Mutational analysis of a minibinder against a DUF3617 family protein

The binding site on this DUF3617 family protein from Rhodobacterales poses a problem of mixed chemistry. Its strands place arginines, threonines and a glutamate among hydrophobic side chains, and its loops add aspartates, amides and a tyrosine. A binder has to cover the nonpolar patches while compensating any polar groups that it removes from water.

Target sequence: MIRAGVIAMLAAGPAIAGPDCYQRFYSDAHMAANPTQGVQGLVLHFHPIEGGTRGVQLWAELTPEMESLASETLGQRYYSDMRCEAAGPDVEGADPAAETCFDLCDLGFIQIVEESDSRLLIRSFGLGLHGNSTTCSGGAVLADRGETSGYVVTTFRLDGAAEADCEG

Starting 71-residue minibinder: MRYIHIIRLDDGPLTVYFEDEDDDSLDAIRSALEPFFGPDLVLDLDPDENSLEIRSGGKIYRATIETSRLH

Modelled complex:
Amino acid sequence: MIRAGVIAMLAAGPAIAGPDCYQRFYSDAHMAANPTQGVQGLVLHFHPIEGGTRGVQLWAELTPEMESLASETLGQRYYSDMRCEAAGPDVEGADPAAETCFDLCDLGFIQIVEESDSRLLIRSFGLGLHGNSTTCSGGAVLADRGETSGYVVTTFRLDGAAEADCEG
Amino acid sequence: MRYIHIIRLDDGPLTVYFEDEDDDSLDAIRSALEPFFGPDLVLDLDPDENSLEIRSGGKIYRATIETSRLH
């Protein structure tokens, strides 16, 4: 599938010159205006892999409210390590032709909606995140909370960043 | 609140996305599709099935539309 305005990408172009690191830390004003948003900071780092298109290391900072649902200890970072594929799953709402990154612990996936030097759009289908422990147990989710229970599909806009910003 | 709308043509390679302050603006959908289908396009949106019918140039296209919150 070709995203909007990118039919020409079917031809092999020059190497991608954009960053491998994207991040967003939301202002207090933004968080106040979006009370169901449980993610207050997000960093995504692409890296090469064998097989698939690429790997992703993602981590998030959660609001205290969201974090308290996932952990007794606050102030942690929550992680997903993913492998991306050029095609997506046959799941309602997902684009079967979009590059899709699957959590290596089977905690869900995200899809890449737009990628440029300065901007990354990712859709989260309730991607599970794990804390500082090495277990695959998730309790945190990269998505807004729904009105009754569960989570809603949420798109996050990240900004291109220097490699060093992803190494922290 | 901002939203992103993603329109995927069922049988073609075209995907169109756009951002909007409203979660249900048919005018915004039309504006996003005009560059690809022309100004005379006719839209029929079924929000219960997240589907969109596009009539243009004597042809009928079907698409899926997904809307999500955008942060």
């Amino acid at each position: 599938m070709i995203r909007a305005g990118v039919i020409a990408m079917l031809a092999a172009g020059p190497a991608i010159a954009g960053p491998d690191c994207y991040q967003r830390f939301y202002s207090d004003a933004h968080m106040a205006a979006n009370p169901t948003q449980g993610v207050q900071g997000l960093v995504l780092h692409f890296h090469p892999i064998e097989g698939g298109t690429r790997g992703v290391q993602l981590w998030a900072e959660l609001t205290p409210e969201m974090e308290s649902l996932a952990s007794e200890t606050l102030g942690q970072r929550y992680y997903s390590d993913m492998r991306c594929e050029a095609a997506g799953p046959d799941v309602e709402g997902a684009d079967p032709a979009a590059e899709t990154c699957f959590d290596l612990c089977d905690l869900g996936f995200i899809q890449i909606v737009e990628e440029s030097d300065s901007r990354l759009l990712i859709r989260s289908f309730g991607l599970g995140l794990h804390g500082n422990s090495t277990t695959c147990s998730g309790g945190a989710v990269l998505a807004d909370r729904g009105e009754t229970s569960g989570y809603v599909v949420t798109t996050f806009r990240l900004d291109g960043a220097a490699e060093a910003d992803c190494e922290g | 609140m901002r939203y992103i709308h993603i329109i995927r043509l069922d049988d073609g390679p075209l995907t169109v996305y756009f951002e909007d302050e409203d979660d249900d603006s048919l005018d915004a959908i039309r504006s996003a599709l005009e560059p690809f289908f022309g100004p005379d396009l006719v839209l029929d949106l079924d929000p219960d099935e997240n589907s969109l019918e596009i009539r243009s140039g004597g042809k009928i296209y079907r698409a899926t539309i997904e809307t999500s919150r955008l942060h």

No binding has been measured, and all structures and outcomes here are computed predictions.

In the starting design, the binder's fifth strand pairs with the backbone of target Thr155 and ends in His71, which sits among target Tyr26, Asn34, Gln37, Asp144 and Phe156. The binder's first strand contributes Ile4, Ile6 and Arg8, and its second contributes Tyr17. Each step mutates the best design so far, called the baseline, and is compared with it.

Step 1 combines V16T, E19F and E66P, and predicted binding to the target gets worse. On the binder's second strand, Val16 only grazes target Ala4 and Glu19 has no stable partner, while fifth-strand Glu66 rests against target Gly93. The variant cannot be placed reliably on the target. Proline lacks an amide hydrogen and may distort the binding strand, but its effect is not separated from the others. The starting design remains the baseline.

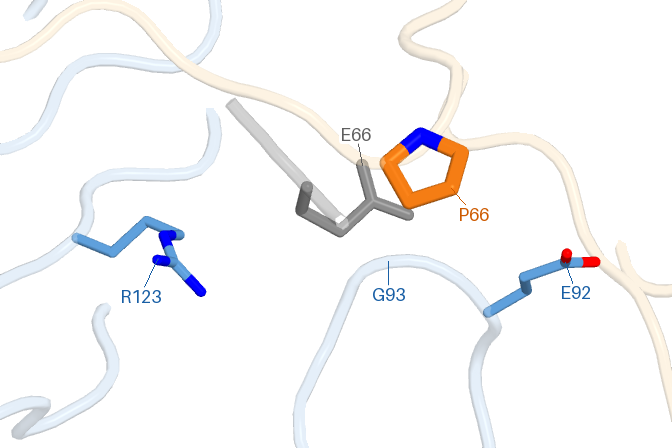
E66P is shown with target Glu92, Gly93 and Arg123, with the old side chain in gray, the new one in orange and target residues in blue. Throughout, dashed lines are the polar contacts of just the one model drawn; only those that persist from model to model count as bonds in the text.

In step 2, R69I is predicted to be beneficial for binding relative to the baseline. Arg69, on the binder's fifth strand, forms a salt bridge with target Asp144 and a hydrogen bond with target Thr36. Isoleucine gives up both, but lies against target Asp144 and Thr154 and keeps the backbone hydrogen bond to Thr155. Its branched side chain favors strand geometry, which may be worth more here than the polar contacts of a flexible arginine. R69I is carried forward.

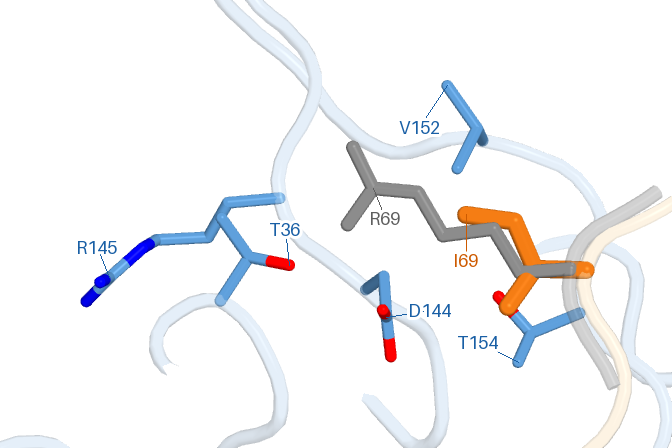
R69I is shown with target Thr36, Asp144 and Thr154.

Swap in F18V and E66Y at step 3, and the design ends up a stronger binder in the prediction. Binder position 18, on the second strand, has no lasting target contact in either form. Where Glu66 meets only target Gly93, Tyr66 also reaches Ala94, Asp95 and Arg123. The binder shifts, its Tyr17 trades a hydrogen bond with target Glu114 for one with the Val113 backbone, and its Ile69 leaves target Thr154. Broader coverage of the target loop by the ring is a plausible cause, although F18V may contribute. Both mutations are kept.

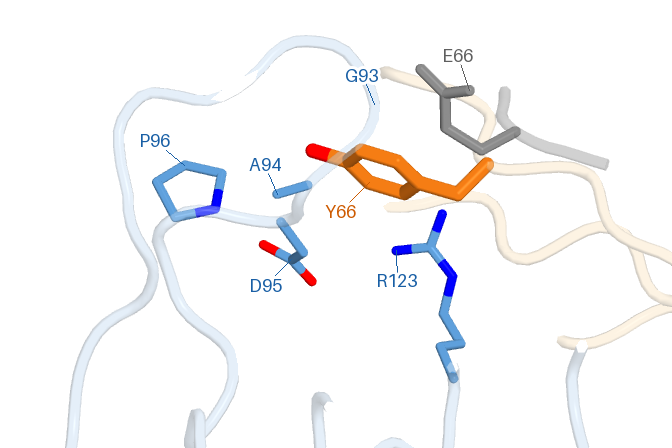
E66Y is shown with target Gly93, Ala94, Asp95, Pro96 and Arg123.

For R8Y, in step 4, the model expects binding to fall. Arg8, on the binder's first strand, lies against target Asp95 and forms a salt bridge with it, whereas tyrosine finds no stable partner. This acidic loop residue appears to want a positive charge opposite it, which a neutral ring cannot supply. Arg8 stays.

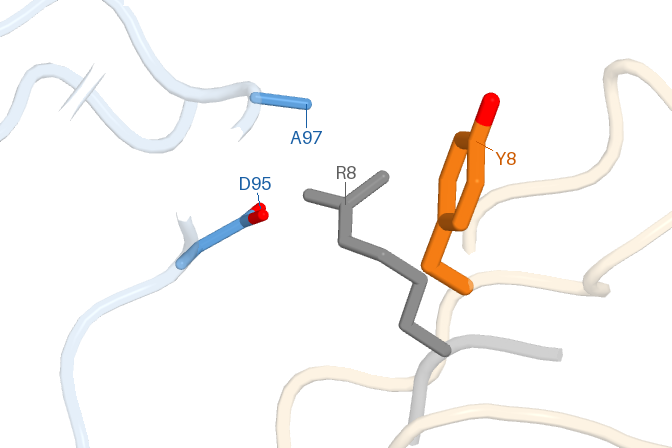
R8Y is shown with target Asp95 and Ala97.

By the model's reckoning, the T15A variant of step 5 is about as good a binder as the baseline. Neither threonine nor alanine at this position on the binder's second strand engages the target consistently, so there is little to lose by trimming the side chain. The mutation is not adopted at this step.

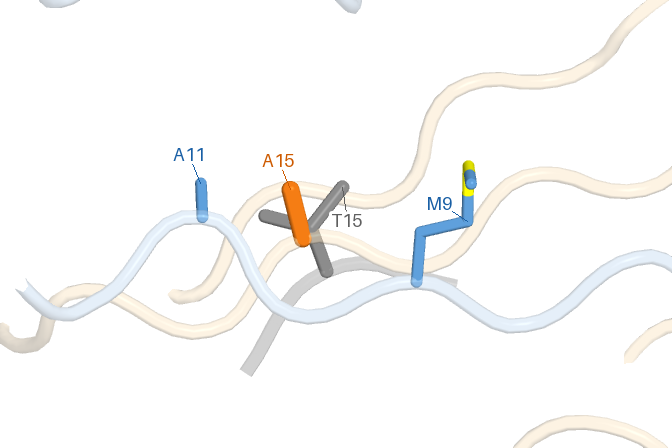
T15A is shown with target Met9 and Ala11.

Introducing D20Q, I69Y and H71T in step 6 greatly decreases predicted affinity. Binder Asp20, on the second strand, has no regular target contact, and Ile69 pairs with target Thr155 through its backbone. Binder His71 is much more involved: it hydrogen-bonds to target Gln37 and Asp144, nestles against Tyr26 and Phe156, and uses its backbone to bond with Arg24, Tyr26, Thr155 and Arg157. The variant has no dependable bound arrangement. Threonine may be too short to replace the histidine ring, though the other mutations could share the blame. All are discarded.

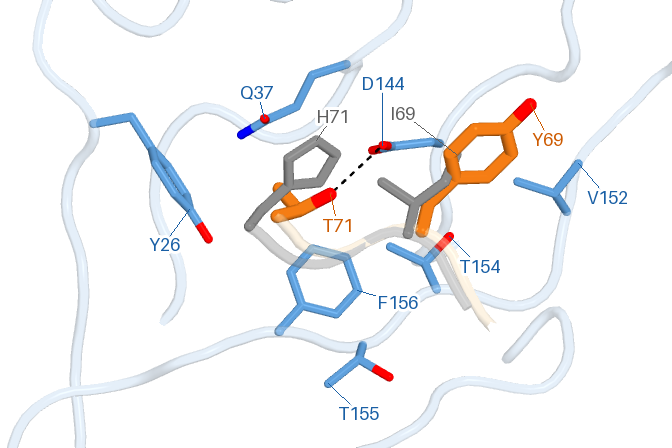
H71T and I69Y are shown with target Tyr26, Gln37, Asp144, Thr154, Thr155 and Phe156.

When it comes to S68N, in step 7, modelled binding stays about where it was. Ser68, on the binder's fifth strand, touches target Val153 and hydrogen-bonds to Thr155. Asparagine does the same and adds a hydrogen bond to target Arg123. As the binder shifts, its Tyr66 bonds to the backbone of target Ala94 and its Ile69 regains target Thr154. These additions bring no clear benefit, perhaps because new hydrogen bonds largely replace ones made with water. Ser68 is retained.

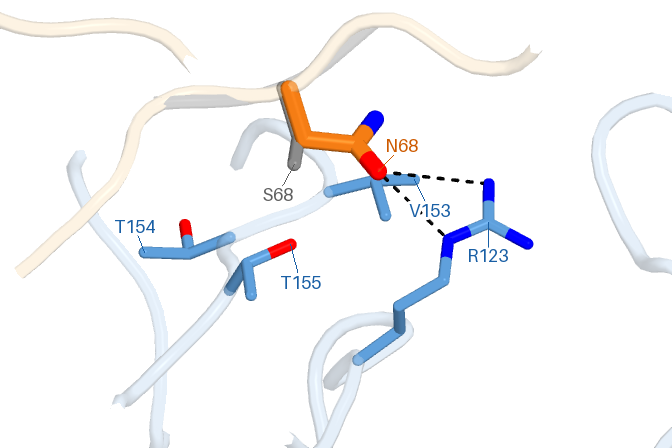
S68N is shown with target Arg123, Val153, Thr154 and Thr155.

In step 8, F36Y is expected to be roughly neutral for binding. The position lies in the binder's first helix, where neither ring makes sustained contact with the target, so the added hydroxyl has no evident interface role. The baseline is unchanged.

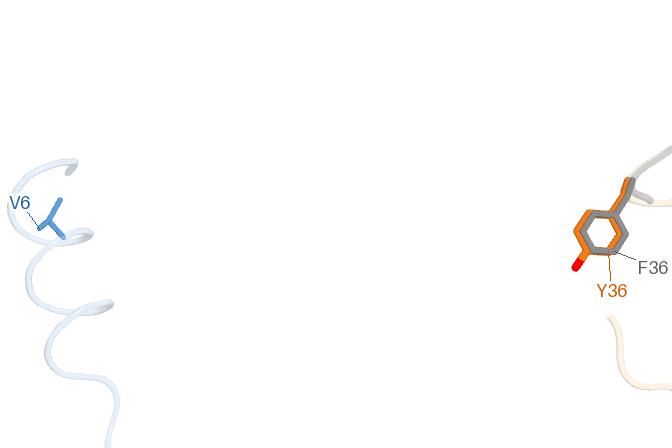
F36Y is shown with target Val6.

Swap in Y17T and D24F at step 9, and the result is a stronger predicted binder. On the binder's second strand, Tyr17 lies against target Val113 and Glu114 and hydrogen-bonds to the Val113 backbone, while Thr17 only brushes these residues. Binder loop position 24 has no steady partner before or after. The binder repositions, and its Arg8 gains contact with target Ala97. A smaller, strand-favoring residue may allow a better overall fit, but the contacts do not settle which mutation helps. Both enter the baseline.

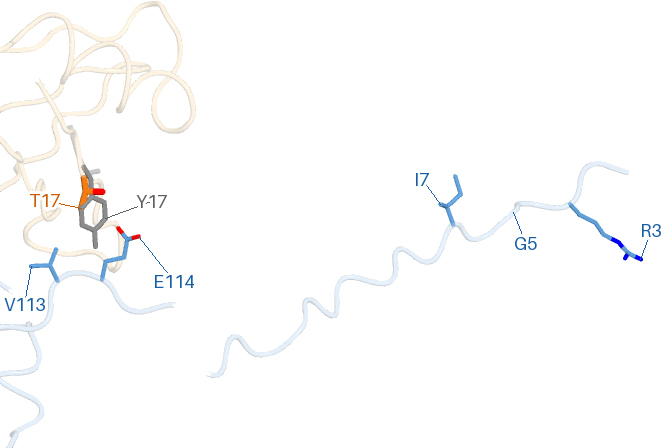
Y17T is shown with target Arg3, Gly5, Ile7, Val113 and Glu114.

For T15A, F36V and T67V together, in step 10, the model expects binding to rise. Binder positions 15 and 36 remain without stable target contacts, and fifth-strand Val67 gains only a glancing one with target Arg123. Meanwhile binder Ile6 loses its packing against target Arg123, Arg8 its packing against target Asp95, and Glu19 a salt bridge with target Arg157. The contacts therefore do not explain the gain. Because T15A alone is neutral on an earlier baseline, the valines may matter more, possibly through the binder's own fold. All three mutations are carried forward.

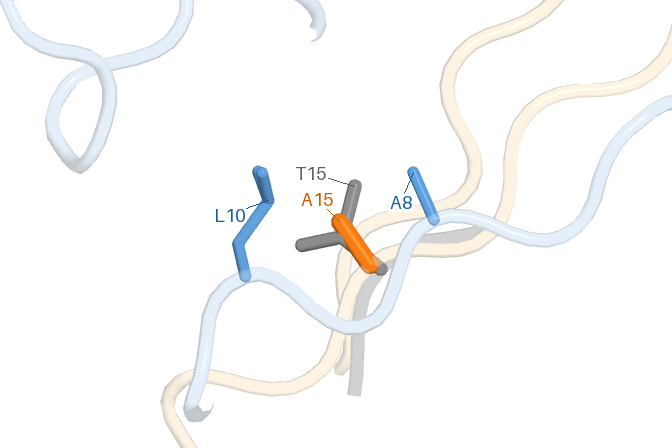
T15A is shown with target Ala8 and Leu10.

By the model's reckoning, the step 11 variant, with E19Y, Y66F and L70F, is a far weaker binder than the baseline. Beforehand, binder Glu19 forms a salt bridge with target Arg119, Tyr66 covers target Gly93, Ala94 and Asp95, and Leu70 rests on target Thr155. The mutations remove a charge, delete a hydroxyl and enlarge a side chain on the pairing strand. Any of these could be costly, and with no reliable placement of the variant they cannot be told apart. None is kept.

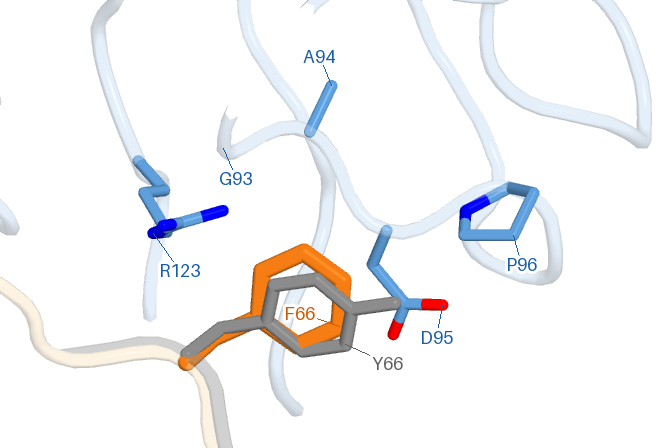
Y66F is shown with target Gly93, Ala94, Asp95, Pro96 and Arg123, with the variant overlaid on the earlier design's pose.

Introducing H71F in step 12 sharply decreases computed affinity. At the binder's terminus, phenylalanine preserves much of the histidine's packing and the backbone pairing with target Thr155 and Arg157. It loses the hydrogen bonds to target Gln37 and Asp144, the backbone's bond to Tyr26 and the contact with His30. New packing against target Thr154, and between binder Ile69 and target Asp144, does not compensate. This single mutation suggests that an aromatic ring is not enough: the pocket's polar groups seem to need the histidine nitrogens as partners. His71 stays.

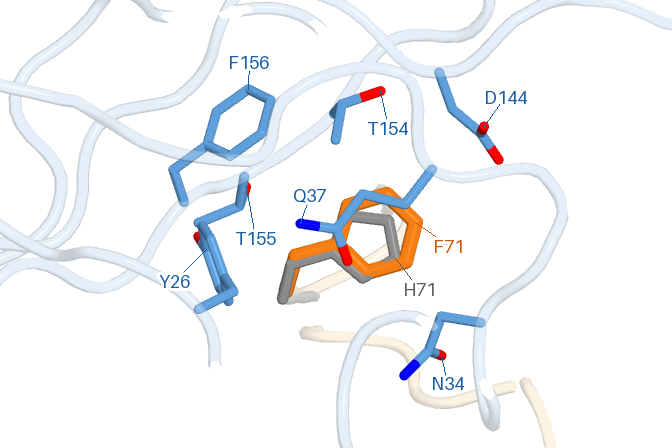
H71F is shown with target Tyr26, Asn34, Gln37, Asp144 and Phe156.

With E19Y, S68R and H71N, in step 13, predicted binding gets much worse. In the baseline, binder Glu19 pairs with target Arg119, Ser68 fits against target Val153 and Thr154 while bonding to Thr155, and His71 fills its pocket. No trustworthy complex emerges for the variant. Asparagine can hydrogen-bond but lacks the histidine's ring and reach, and arginine may crowd the serine's site. Either could contribute, as could the loss of the glutamate's charge. The baseline stands.

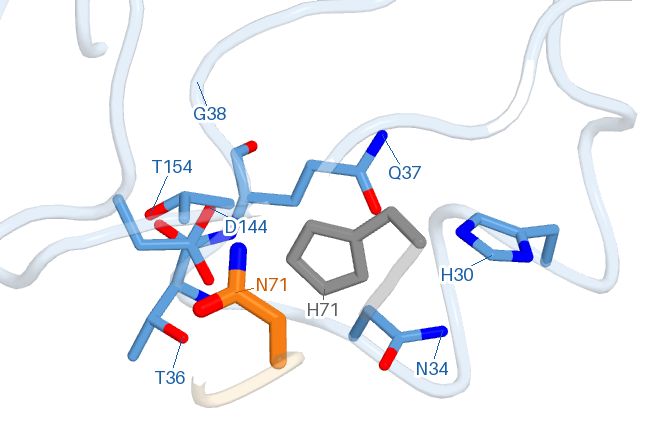
H71N is shown with target His30, Asn34, Gln37 and Asp144, with the variant overlaid on the earlier design's pose.

In step 14, L14Q is predicted to be about neutral for binding. Neither residue at this binder loop position holds a target contact, which may be why a polar replacement is tolerated. Binder Tyr66 picks up contact with target Arg123, with no clear effect. Leu14 is retained.

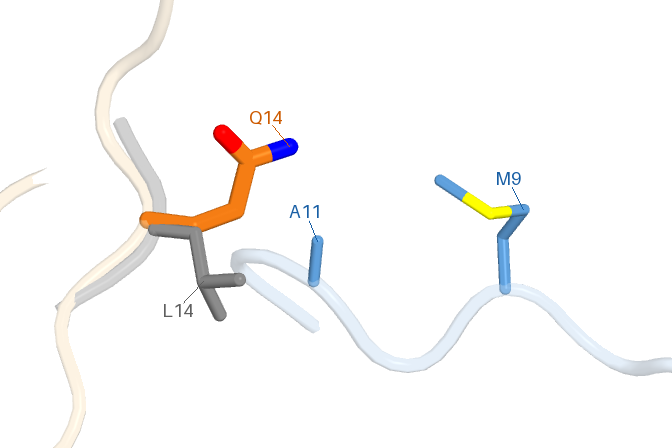
L14Q is shown with target Met9 and Ala11.

Swap in A15L and V16T at step 15, and the design is expected to bind much like the baseline. Both positions on the binder's second strand remain without persistent target contacts. Elsewhere, binder Ile6, Arg8 and Glu19 recover the interactions with target Arg123, Asp95 and Arg157 that disappear in step 10. Their return without a benefit suggests that these particular interactions count for little. Neither mutation is adopted.

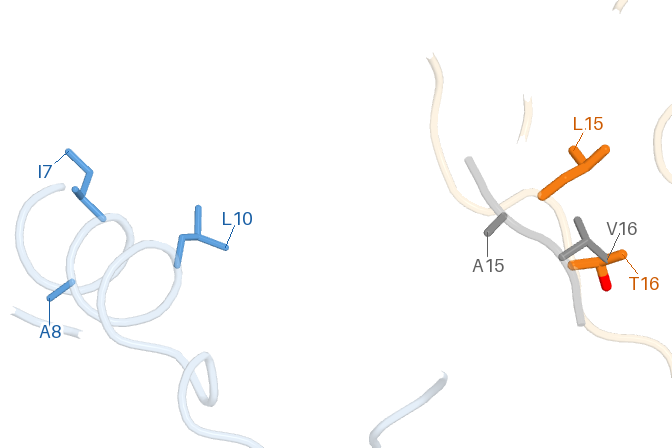
A15L and V16T are shown with target Ile7, Ala8 and Leu10.

For I6T, in step 16, the model expects binding to rise. Ile6, on the binder's first strand, presses against target Val113, whereas threonine only skims Asp95, Val113 and Arg123. Other binder residues gain packing: Ile4 against target Leu121, Arg8 against target Asp95 and Tyr66 against target Pro96. A smaller, polar side chain may suit the charged surroundings and let its neighbors settle closer, while still favoring a strand. I6T is kept.

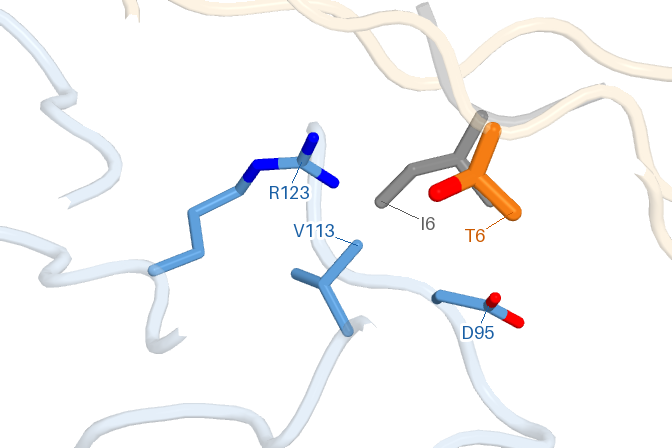
I6T is shown with target Asp95, Val113 and Arg123.

The best design overall carries I6T, T15A, Y17T, F18V, D24F, F36V, E66Y, T67V and R69I. It is predicted to bind far better than the starting design, and its interface is modelled with confidence.

Final sequence: MRYIHTIRLDDGPLAVTVEDEDDFSLDAIRSALEPVFGPDLVLDLDPDENSLEIRSGGKIYRATIYVSILH

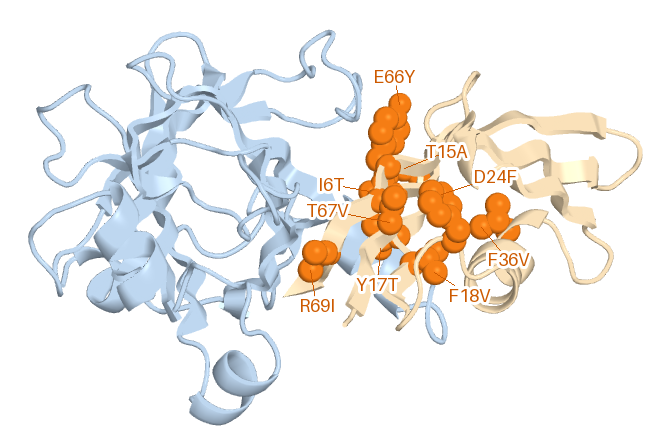
The whole final complex is shown with the target in pale blue, the binder in pale orange and the side chains that differ from the start as orange spheres.

The predictions favor a binder whose terminal strand pairs with the target backbone at Thr155 and Arg157 and ends in histidine. Binder His71 offers both a ring for target Tyr26 and Phe156 and hydrogen bonds for Gln37 and Asp144. Along the same binder strand, isoleucine is preferred to arginine at 69, serine or asparagine at 68 bonds to target Thr155 and Arg123, and Leu70 rests on target Thr155. Binder Tyr66 covers the target loop from Gly93 to Pro96, although its benefit is seen only together with F18V.

On the binder's first two strands, the predictions favor a positive Arg8 opposite target Asp95 and a small, polar threonine at 6. The final model also has binder Ile4 against target Leu121 and Thr155, Thr17 hydrogen-bonded to target Glu114, and Glu19 paired with target Arg119, though none of these is tested alone. The clearest changes to avoid are a nonpolar ring at binder position 71 and a neutral ring in place of Arg8. Short polar residues at 71, proline at 66 and aromatic residues at 19 also warrant caution, with the evidence coming only from combined mutations.